# A PadR-Family Regulator and an Antibody Fv: Reading an Interface Mutation by Mutation

The target is a PadR family transcriptional regulator from Eubacteriales; proteins of this family bind DNA and control gene expression. The binder is an antibody Fv, a heavy and a light variable domain, with each chain numbered sequentially rather than by an antibody scheme.

Target sequence: MANPKYGRHLPAFILLFLTKGSTYGSALLNRMKEEMPYNFSDGPAVYRALNELEKEEAVIAQWDTSAKGAAKKCYTITDKGMMMLTEFRKELDQLKKNMEYFLSEFDKIEDREENQ

Starting design: VH: DVQLQESGPSLVKPSQTLSLTCSVTGDSISSDFWSWIRKFPGNRLEYMGYVLEDDVTLYNPSLKSRISITRDTSKNQYYLDLNSVTTEDTATYYCANFGLDYWGQGTLVTVSA VL: DIVLTQSPATLSVTPGNSVSLSCRASQSVYLGFHWYQQKSHESPRLLIKYVNQLQSGIPSRFSGSGSGTDFTLSINSVETEDFGMYFCQQTNGLLYTFGGGTKLEIK

In silico complex, binder last:
């Protein structure tokens, strides 16, 4: 398991990437590794998150047997998944504002020490 | 139950802006994404775009320079503005939710000199 | 840029017979594929989502099938209320497109 703190938002990123088109889990994992500035997630975590999203009906899946080799499970974001993604956006926006506040106040520590 | 109703002019002159209103009842406009779709003569349907929040929209690339979709939560309404219209914009315009399971009745807008 | 091609453009049927309507996508749309009905002077009505999920209130004589690029709407024992236009739609990614429609009319 990657860092548990960053794993809490893994479903949000999965849904975000699925808005770019349906795909299967390994392709999704590779895209996340290539595109995210900091990717703390691993294969098992992504597949567990996909399973939970499917249970919540945020994604639906179909086995694709048209390719060579083993059948692949392809995931599609649903309308419910899109609505969940908007709730994640609100949560992440609030978190971003708090993190910007923290960093701004942290940077002021040096300034306050110089002026005292 | 959710109900949607389009309103606006039925005739617009070329080069003007087509402006439509969708009034939503039975649910808060804040609870969904809201879409505009149009149907041309000859039965071709085109997805125009959606709005979620004032600054969160998606527009069909073919319309991106001319379209604006906005909303007003205090009136429970959302809007379509399509700039610089031509006769090719003559269509029946529909408002709908994101899932396209609730549609307005549609309003025919004719663009003619 | 996903083009959906519906065939036939017009399909004449006697009530009681069964029909199949075809929609072909220019590239794979996976499960992001849906069917709508539009009767004269009405708004479109969602029939089937995600290839084969029949929507609430839609009669069980309607069914959807297909995968990849080829999709079918089947109507078993067509009733007089079923006549009208049928459209396919894809939602793979955020650029949604519709097919050109099939008109189902009485023979």
């Amino acid at each position: 398991m990657a860092n548990p703190k960053y794993g809490r938002h893994l479903p949000a990123f999965i849904l975000l990437f699925l808005t770019k088109g349906s795909t299967y889990g390994s392709a999704l994992l590779n895209r996340m590794k290539e595109e995210m500035p900091y990717n703390f997630s691993d294969g098992p975590a992504v597949y567990r998150a996909l399973n939970e999203l499917e249970k919540e009906e945020a994604v639906i899946a179909q086995w694709d047997t048209s390719a060579k080799g083993a059948a692949k499970k392809c995931y599609t974001i649903t309308d419910k998944g899109m609505m969940m993604l908007t709730e994640f956006r609100k949560e992440l926006d609030q978190l971003k504002k708090n993190m910007e506040y923290f960093l701004s106040e942290f940077d002021k520590i040096e300034d306050r020490e110089e002026n005292q | 139950d959710v109900q949607l109703q389009e309103s606006g002019p039925s005739l617009v002159k070329p080069s003007q802006t087509l402006s439509l209103t969708c009034s939503v009842t039975g649910d808060s406009i804040s609870s969904d994404f809201w879409s505009w779709i149009r149907k041309f003569p000859g039965n071709r349907l085109e997805y125009m775009g959606y709005v979620l929040e004032d600054d969160v929209t998606l527009y069909n690339p073919s319309l991106k320079s001319r379209i604006s979709i906005t909303r007003d939560t205090s009136k429970n309404q959302y809007y379509l503005d399509l700039n610089s219209v031509t006769t090719e914009d003559t269509a029946t315009y529909y408002c709908a939710n994101f899932g396209l399971d609730y549609w307005g009745q549609g309003t025919l807008v004719t663009v003619s000199a | 840029d996903i083009v959906l091609t519906q065939s036939p453009a017009t399909l004449s049927v006697t009530p009681g017979n069964s029909v199949s309507l075809s929609c072909r996508a220019s590239q794979s749309v996976y499960l992001g594929f849906h069917w709508y009905q539009q009767k004269s002077h009405e708004s479109p009505r969602l029939l089937i989502k995600y290839v084969n999920q029949l929507q609430s209130g839609i009669p069980s004589r309607f069914s959807g099938s297909g995968s990849g690029t080829d999709f079918t709407l089947s109507i078993n024992s067509v009733e007089t209320e079923d006549f009208g236009m049928y459209f396919c739609q894809q939602t793979n990614g955020l650029l949604y497109t519709f097919g050109g429609g099939t008109k189902l009319e009485i023979k």

Every structure and outcome here is a structure prediction model's opinion of the interface, not a laboratory measurement.

## How the starting design sits

The heavy chain covers a target helix. F33 (CDR-H1) lies against M82, M83 and T86, F98 (CDR-H3) against M82, and L52 (CDR-H2) against T86, while E53 forms a salt bridge with R89. The light chain covers strands and a loop. L31 (CDR-L1) nestles among I60, A61, Q62 and T76, and its neighbor Y30 touches S22 and C74. K49, a framework residue, pairs with D79. Y50 (CDR-L2) rests on I60 and T78 and hydrogen-bonds to the backbone of D79. N92 (CDR-L3) hydrogen-bonds to S22, both side chain and backbone.

## The heavy CDR-H2 tip and the light CDR-L3 loop

The first design carried heavy D54K, in CDR-H2. Predicted affinity was higher, and it became the template. Neither the old aspartate nor the new lysine held a steady contact with the target. The only new contact came from nearby heavy V56, which now rested against R89, a thin basis for explaining the gain.

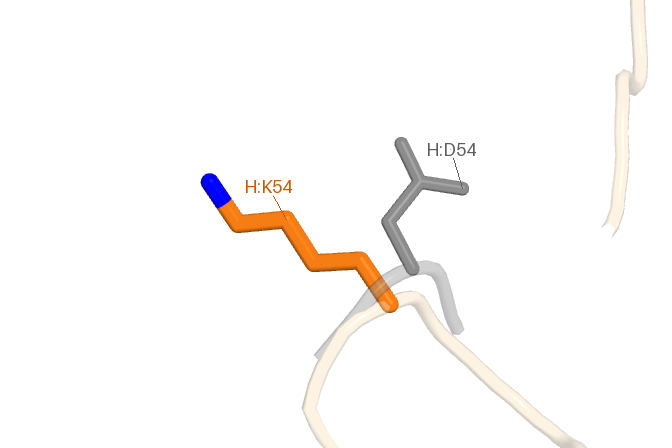
Heavy D54K, with the old side chain in gray and the new one in orange; no target residue, which would be blue, is close enough to be drawn. Each close-up shows one of several predicted models, with close polar atoms joined by dashes; the text follows the consensus of the predictions, so the two can differ.

Next came light N92D/G93A, in CDR-L3. Predicted affinity was essentially unchanged, and the template stayed. D92 kept both hydrogen bonds to target S22, probably because aspartate is close to asparagine in size and can also hydrogen-bond. A93, like the glycine before it, only grazed T19, K20 and G21.

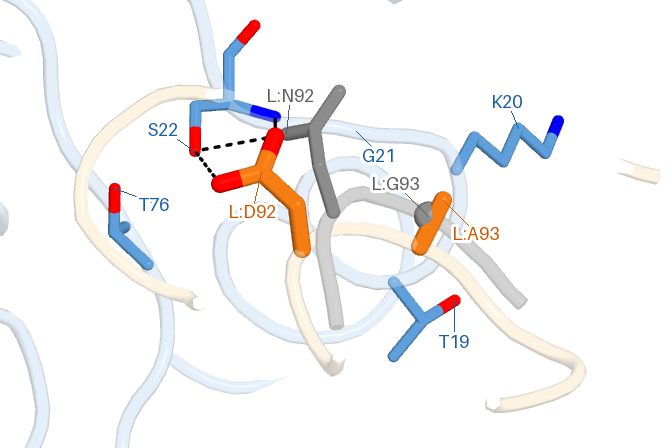
Light N92D and G93A beside target residues T19, K20, G21, S22 and T76.

## Aromatic, aliphatic and charged anchors

Heavy F33D was combined with light Y30R, placing a charge at an aromatic position in each chain. Predicted affinity was far lower, so the template stayed. F33 had lain against M82, M83 and T86, and Y30 against S22 and C74; with both replaced, the model could not settle on a binding arrangement. Charged side chains are probably poor substitutes for aromatic rings here, though the pair does not show which change did more harm.

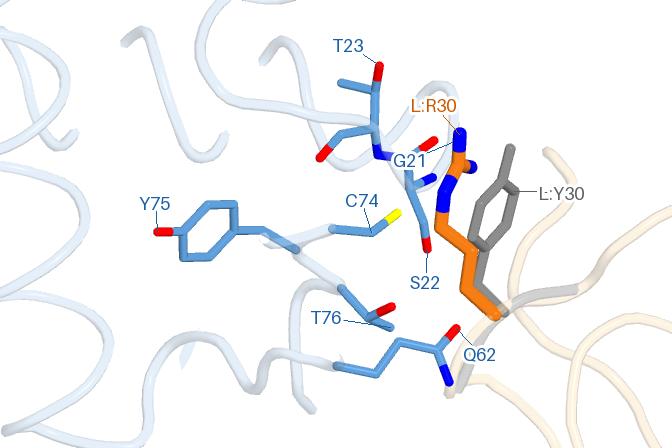
Light Y30R laid onto the earlier design's pose, near target residues S22, Q62, C74 and T76.

The design with heavy L52V/light L94V trimmed one leucine in each chain. Its predicted affinity was about the same, and the template was kept. V52 still rested on T86, while V94 lost the contact L94 had made with T19. Heavy V56 came away from R89, and heavy E53 exchanged its salt bridge with R89 for one with K90. Both partners are positively charged, which may be why the swap cost little.

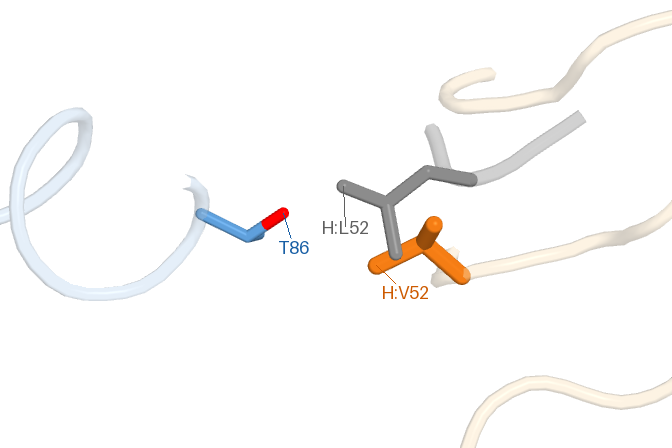
Heavy L52V beside target residue T86.

Light G32L/K49R changed CDR-L1 and the framework. Predicted affinity dropped sharply, and the template stood. G32 had only brushed T76, whereas K49 had held a salt bridge with D79; the model placed neither replacement with confidence. Arginine keeps lysine's positive charge, so charge alone does not account for the result. Added bulk at one or both sites is a plausible cause.

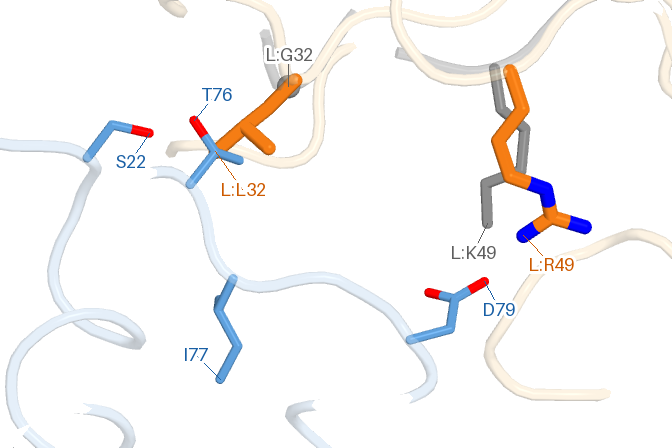
Light G32L and K49R laid onto the earlier design's pose, near target residues S22, T76, I77 and D79.

## Light L31 and L94 against the strands and loop

With light L31V/L94Y, predicted affinity was lower and the template did not change. V31 kept I60, Q62 and T76 but lost A61, as might be expected of a shorter side chain. Y94 merely skimmed T19 and K20, where L94 had rested firmly on T19. In the heavy chain, D32 moved onto M83 as F33 left it. The two mutations cannot be separated.

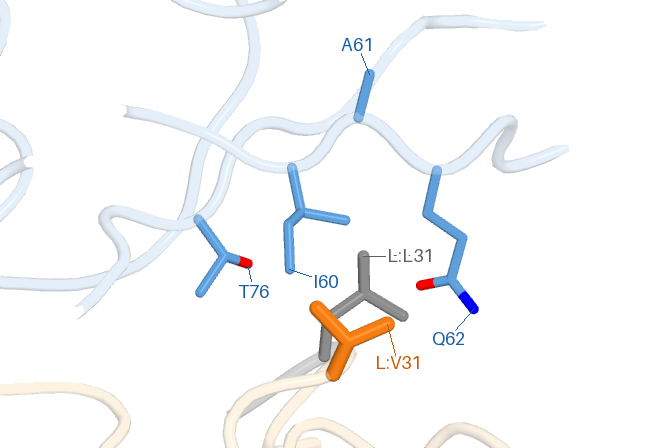
Light L31V among target residues I60, A61, Q62 and T76.

Heavy V56G/light L94F also came out with lower predicted affinity, leaving the template in place. G56, having no side chain, lost V56's contact with R89, while F94 still rested on T19. The R89 contact had also vanished in the L52V/L94V design at little predicted cost, so its loss is not a sufficient explanation.

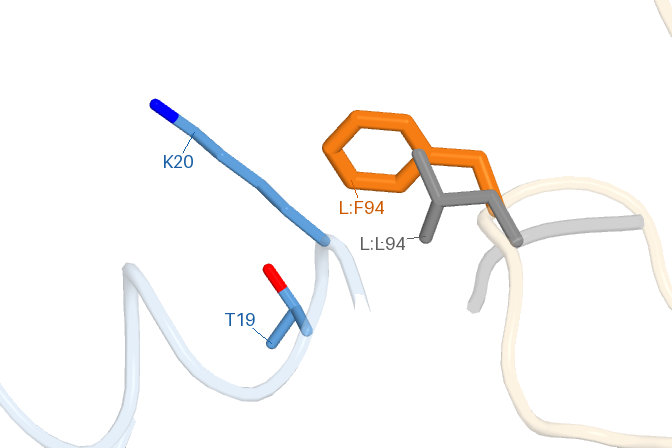
Light L94F beside target residues T19 and K20.

Light L31F/L94G enlarged one side chain and removed another. Predicted affinity was far lower; the template was retained. The contacts of L31 with I60, A61, Q62 and T76, and of L94 with T19, gave way to an arrangement the model could not resolve. Phenylalanine may be too large for the space leucine filled, but the loss of L94 could have contributed.

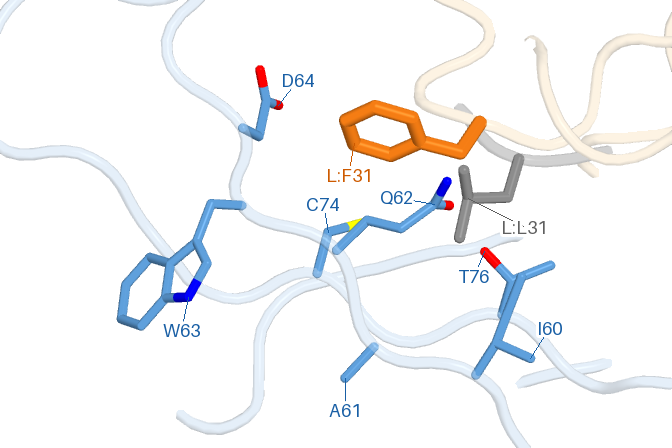
Light L31F near target residues I60, A61, Q62, W63 and T76.

## Heavy CDR-H1 and its surroundings

Heavy F33W was made alone. Predicted affinity was lower, and the template remained. W33 still lay against M82 and M83 and gained a hydrogen bond to T86, and D32 now reached M83. Against that, heavy V56 lost R89 and light L94 lost T19. The larger tryptophan probably suits this spot less well than phenylalanine, even with its extra hydrogen bond.

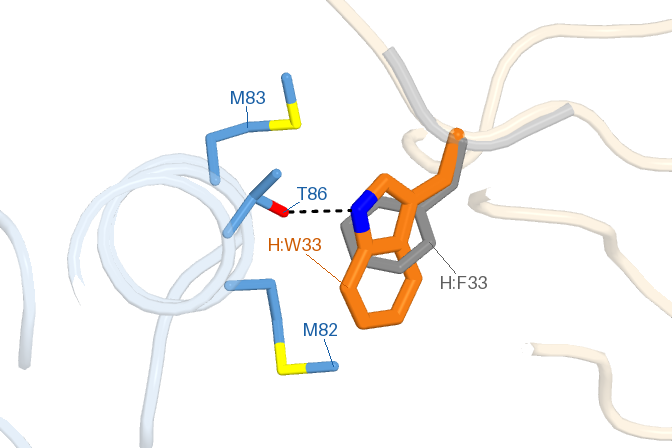
Heavy F33W beside target residues M82, M83 and T86.

Heavy D32E was then paired with light L31F. The result was lower predicted affinity and no change of template. E32 rested on M83, which D32 had only grazed. F31 was placed this time, but against Q62, W63, D64 and C74, giving up I60, A61 and T76; light L94 also lost T19. Phenylalanine's size may have forced that shift.

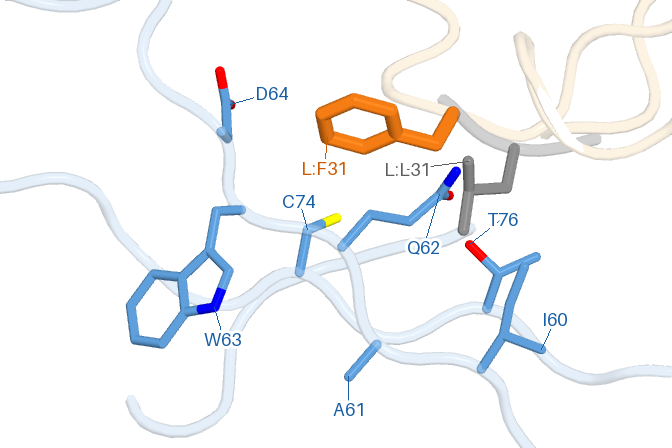
Light L31F near target residues I60, A61, Q62, W63, D64, C74 and T76.

Heavy Y50W, in CDR-H2, was joined by light L95A, in CDR-L3. Predicted affinity was higher, and this design became the template. The contacts do not say why: Y50 had only grazed M82, W50 held nothing steadily, and position 95 had no steady contact before or after. Heavy V56 even lost R89. The gain belongs to the pair.

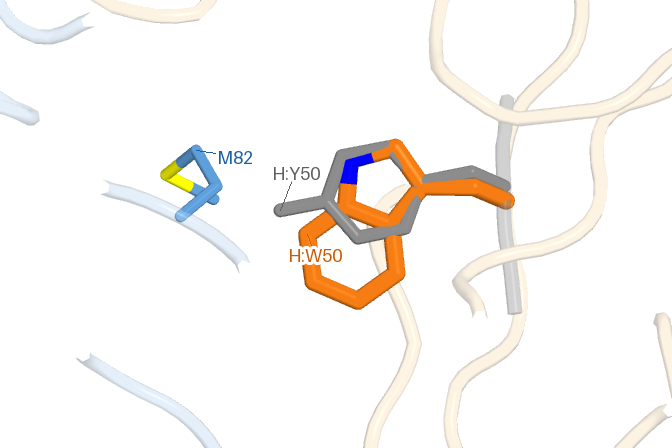
Heavy Y50W beside target residue M82.

## Light G32 and the residues around it

Light G32H was a single mutation. Predicted affinity was far lower, so the template held. Glycine had barely met T76, yet with histidine the model lost confidence in the whole arrangement. There is probably little room here for a large side chain.

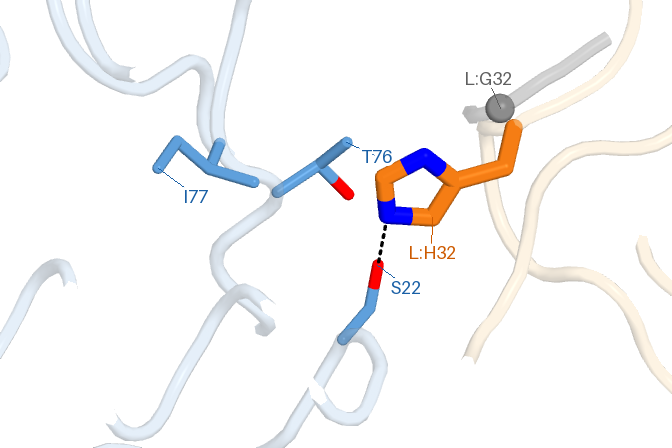
Light G32H near target residues S22, T76 and I77.

Light G32P/N92Q gave the same outcome: far lower predicted affinity, and an unchanged template. The hydrogen bonds from N92 to S22 could no longer be placed. Proline is rigid and glutamine is longer than asparagine, so either might be responsible.

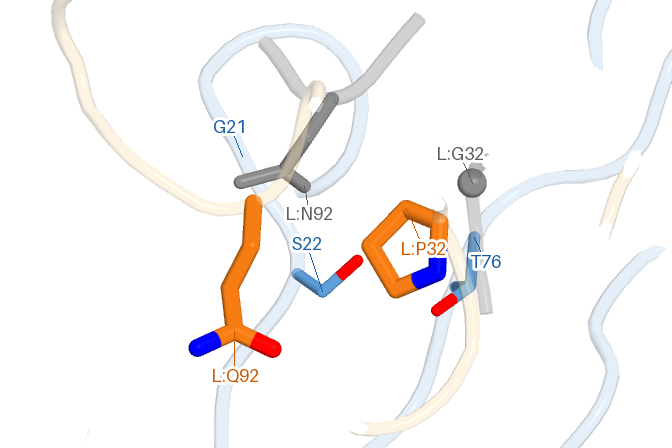
Light N92Q and G32P near target residues G21, S22 and T76.

Heavy F98W/light L31F put larger aromatics in both chains. Predicted affinity fell steeply, and the template stayed. F98 had rested on D79 and M82, and L31 on its usual strand residues; neither replacement was placed confidently. Excess size is a reasonable suspicion, but F98W was never tried alone.

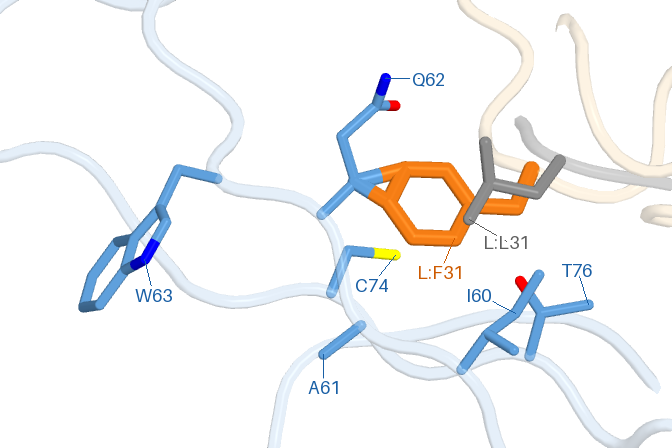
Light L31F near target residues I60, A61, Q62, W63, C74 and T76.

In heavy L52F/light K49R, both side chains again grew. Predicted affinity was much lower, and the template was kept. The contact of L52 with T86 and the salt bridge of K49 with D79 both disappeared from any confident model. Bulk may again be the problem, at either site or both.

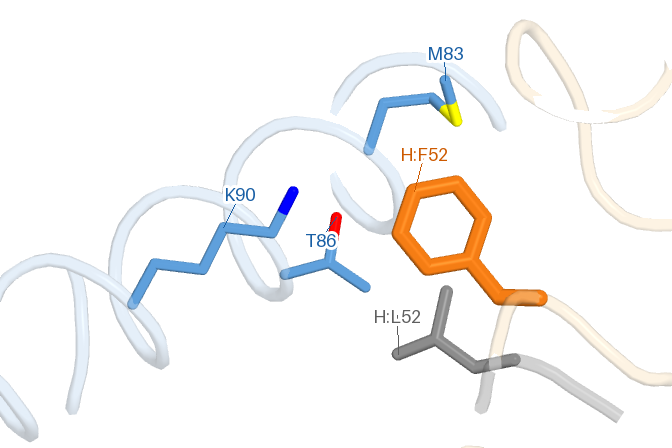
Heavy L52F near target residues M83, T86 and K90.

Heavy E53D/light G32Q also had far lower predicted affinity, and the template stood. Here the arrangement survived: D53 kept the salt bridge with R89, and Q32 rested on T76 and hydrogen-bonded to the backbone of I77. Yet light L31 lost A61, and light L94 lost T19 and M82. The larger glutamine may have disturbed these neighbors, outweighing its new contacts.

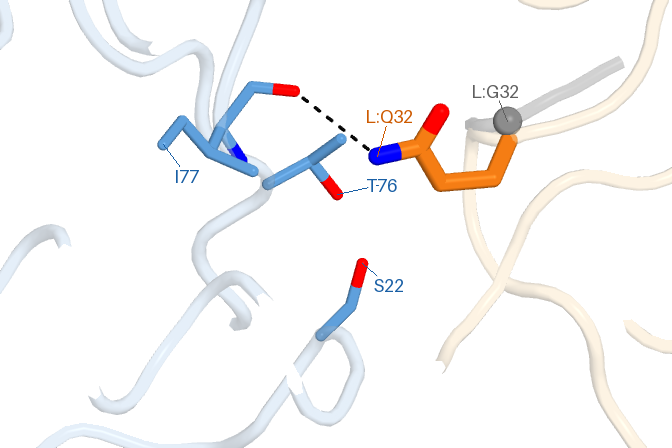
Light G32Q near target residues S22, T76 and I77.

Light G32A/N52S followed, in CDR-L1 and CDR-L2. Predicted affinity was higher, and the design became the template. A32 still only brushed T76, and position 52 touched nothing steadily before or after. Light Y50 gained a hydrogen bond to the side chain of D79, while L94 lost T19 and M82. Alanine is probably small enough to be accommodated, but the gain cannot be assigned to either mutation.

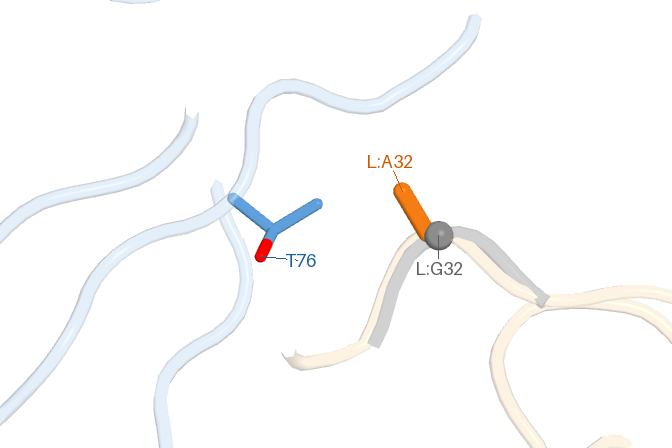
Light G32A beside target residue T76.

Heavy D32G/light L94D removed one charge and added another. Predicted affinity was about level, so the template was retained. G32 only grazed M83, where D32 had rested, and D94 grazed T19 much as L94 had. Both positions probably contribute little here.

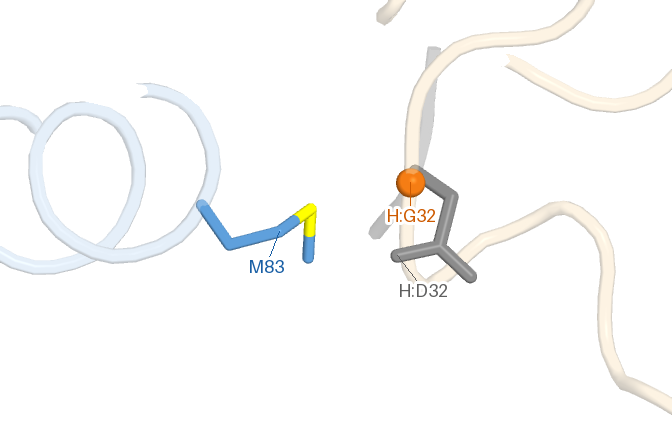
Heavy D32G beside target residue M83.

## The final design and what the target wants

The best design overall carries heavy Y50W/D54K and light G32A/N52S/L95A. Its predicted affinity is much higher than that of the starting design.

Final design: VH: DVQLQESGPSLVKPSQTLSLTCSVTGDSISSDFWSWIRKFPGNRLEYMGWVLEKDVTLYNPSLKSRISITRDTSKNQYYLDLNSVTTEDTATYYCANFGLDYWGQGTLVTVSA VL: DIVLTQSPATLSVTPGNSVSLSCRASQSVYLAFHWYQQKSHESPRLLIKYVSQLQSGIPSRFSGSGSGTDFTLSINSVETEDFGMYFCQQTNGLAYTFGGGTKLEIK

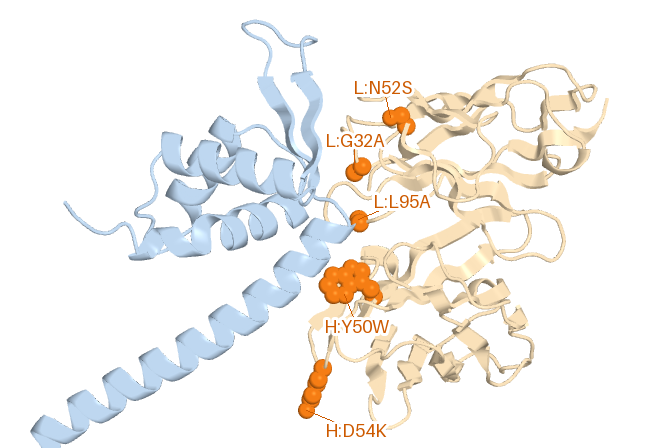
The whole final complex, with the target in pale blue, the binder in pale orange, and the side chains that differ from the start as orange spheres.

On the helix, the predictions favor phenylalanine at heavy 33, against M82, M83 and T86; tryptophan alone was worse. Heavy F98 is best left in place, though its only replacement came with another mutation. Heavy 52 wants a modest aliphatic side chain facing T86, and heavy 53 an acid that can pair with R89 or K90.

On the strands, light 31 favors leucine: valine and phenylalanine appeared only in designs with lower predicted affinity, always with a partner mutation. Light Y30 and K49 look worth keeping, on similarly shared evidence. Light Y50, never mutated, supports the interface through I60, T78 and D79. Light 92 wants a short side chain that hydrogen-bonds to S22; asparagine and aspartate both served.

Light 32 should stay very small. Histidine alone was strongly disfavored, and leucine, proline and glutamine fared badly in combination, while alanine was accepted. Light 94 and heavy 32 seem more forgiving. Finally, the mutations behind the predicted gains mostly touched the target lightly or not at all, so the predictions favor guarding the central contacts and exploring around them.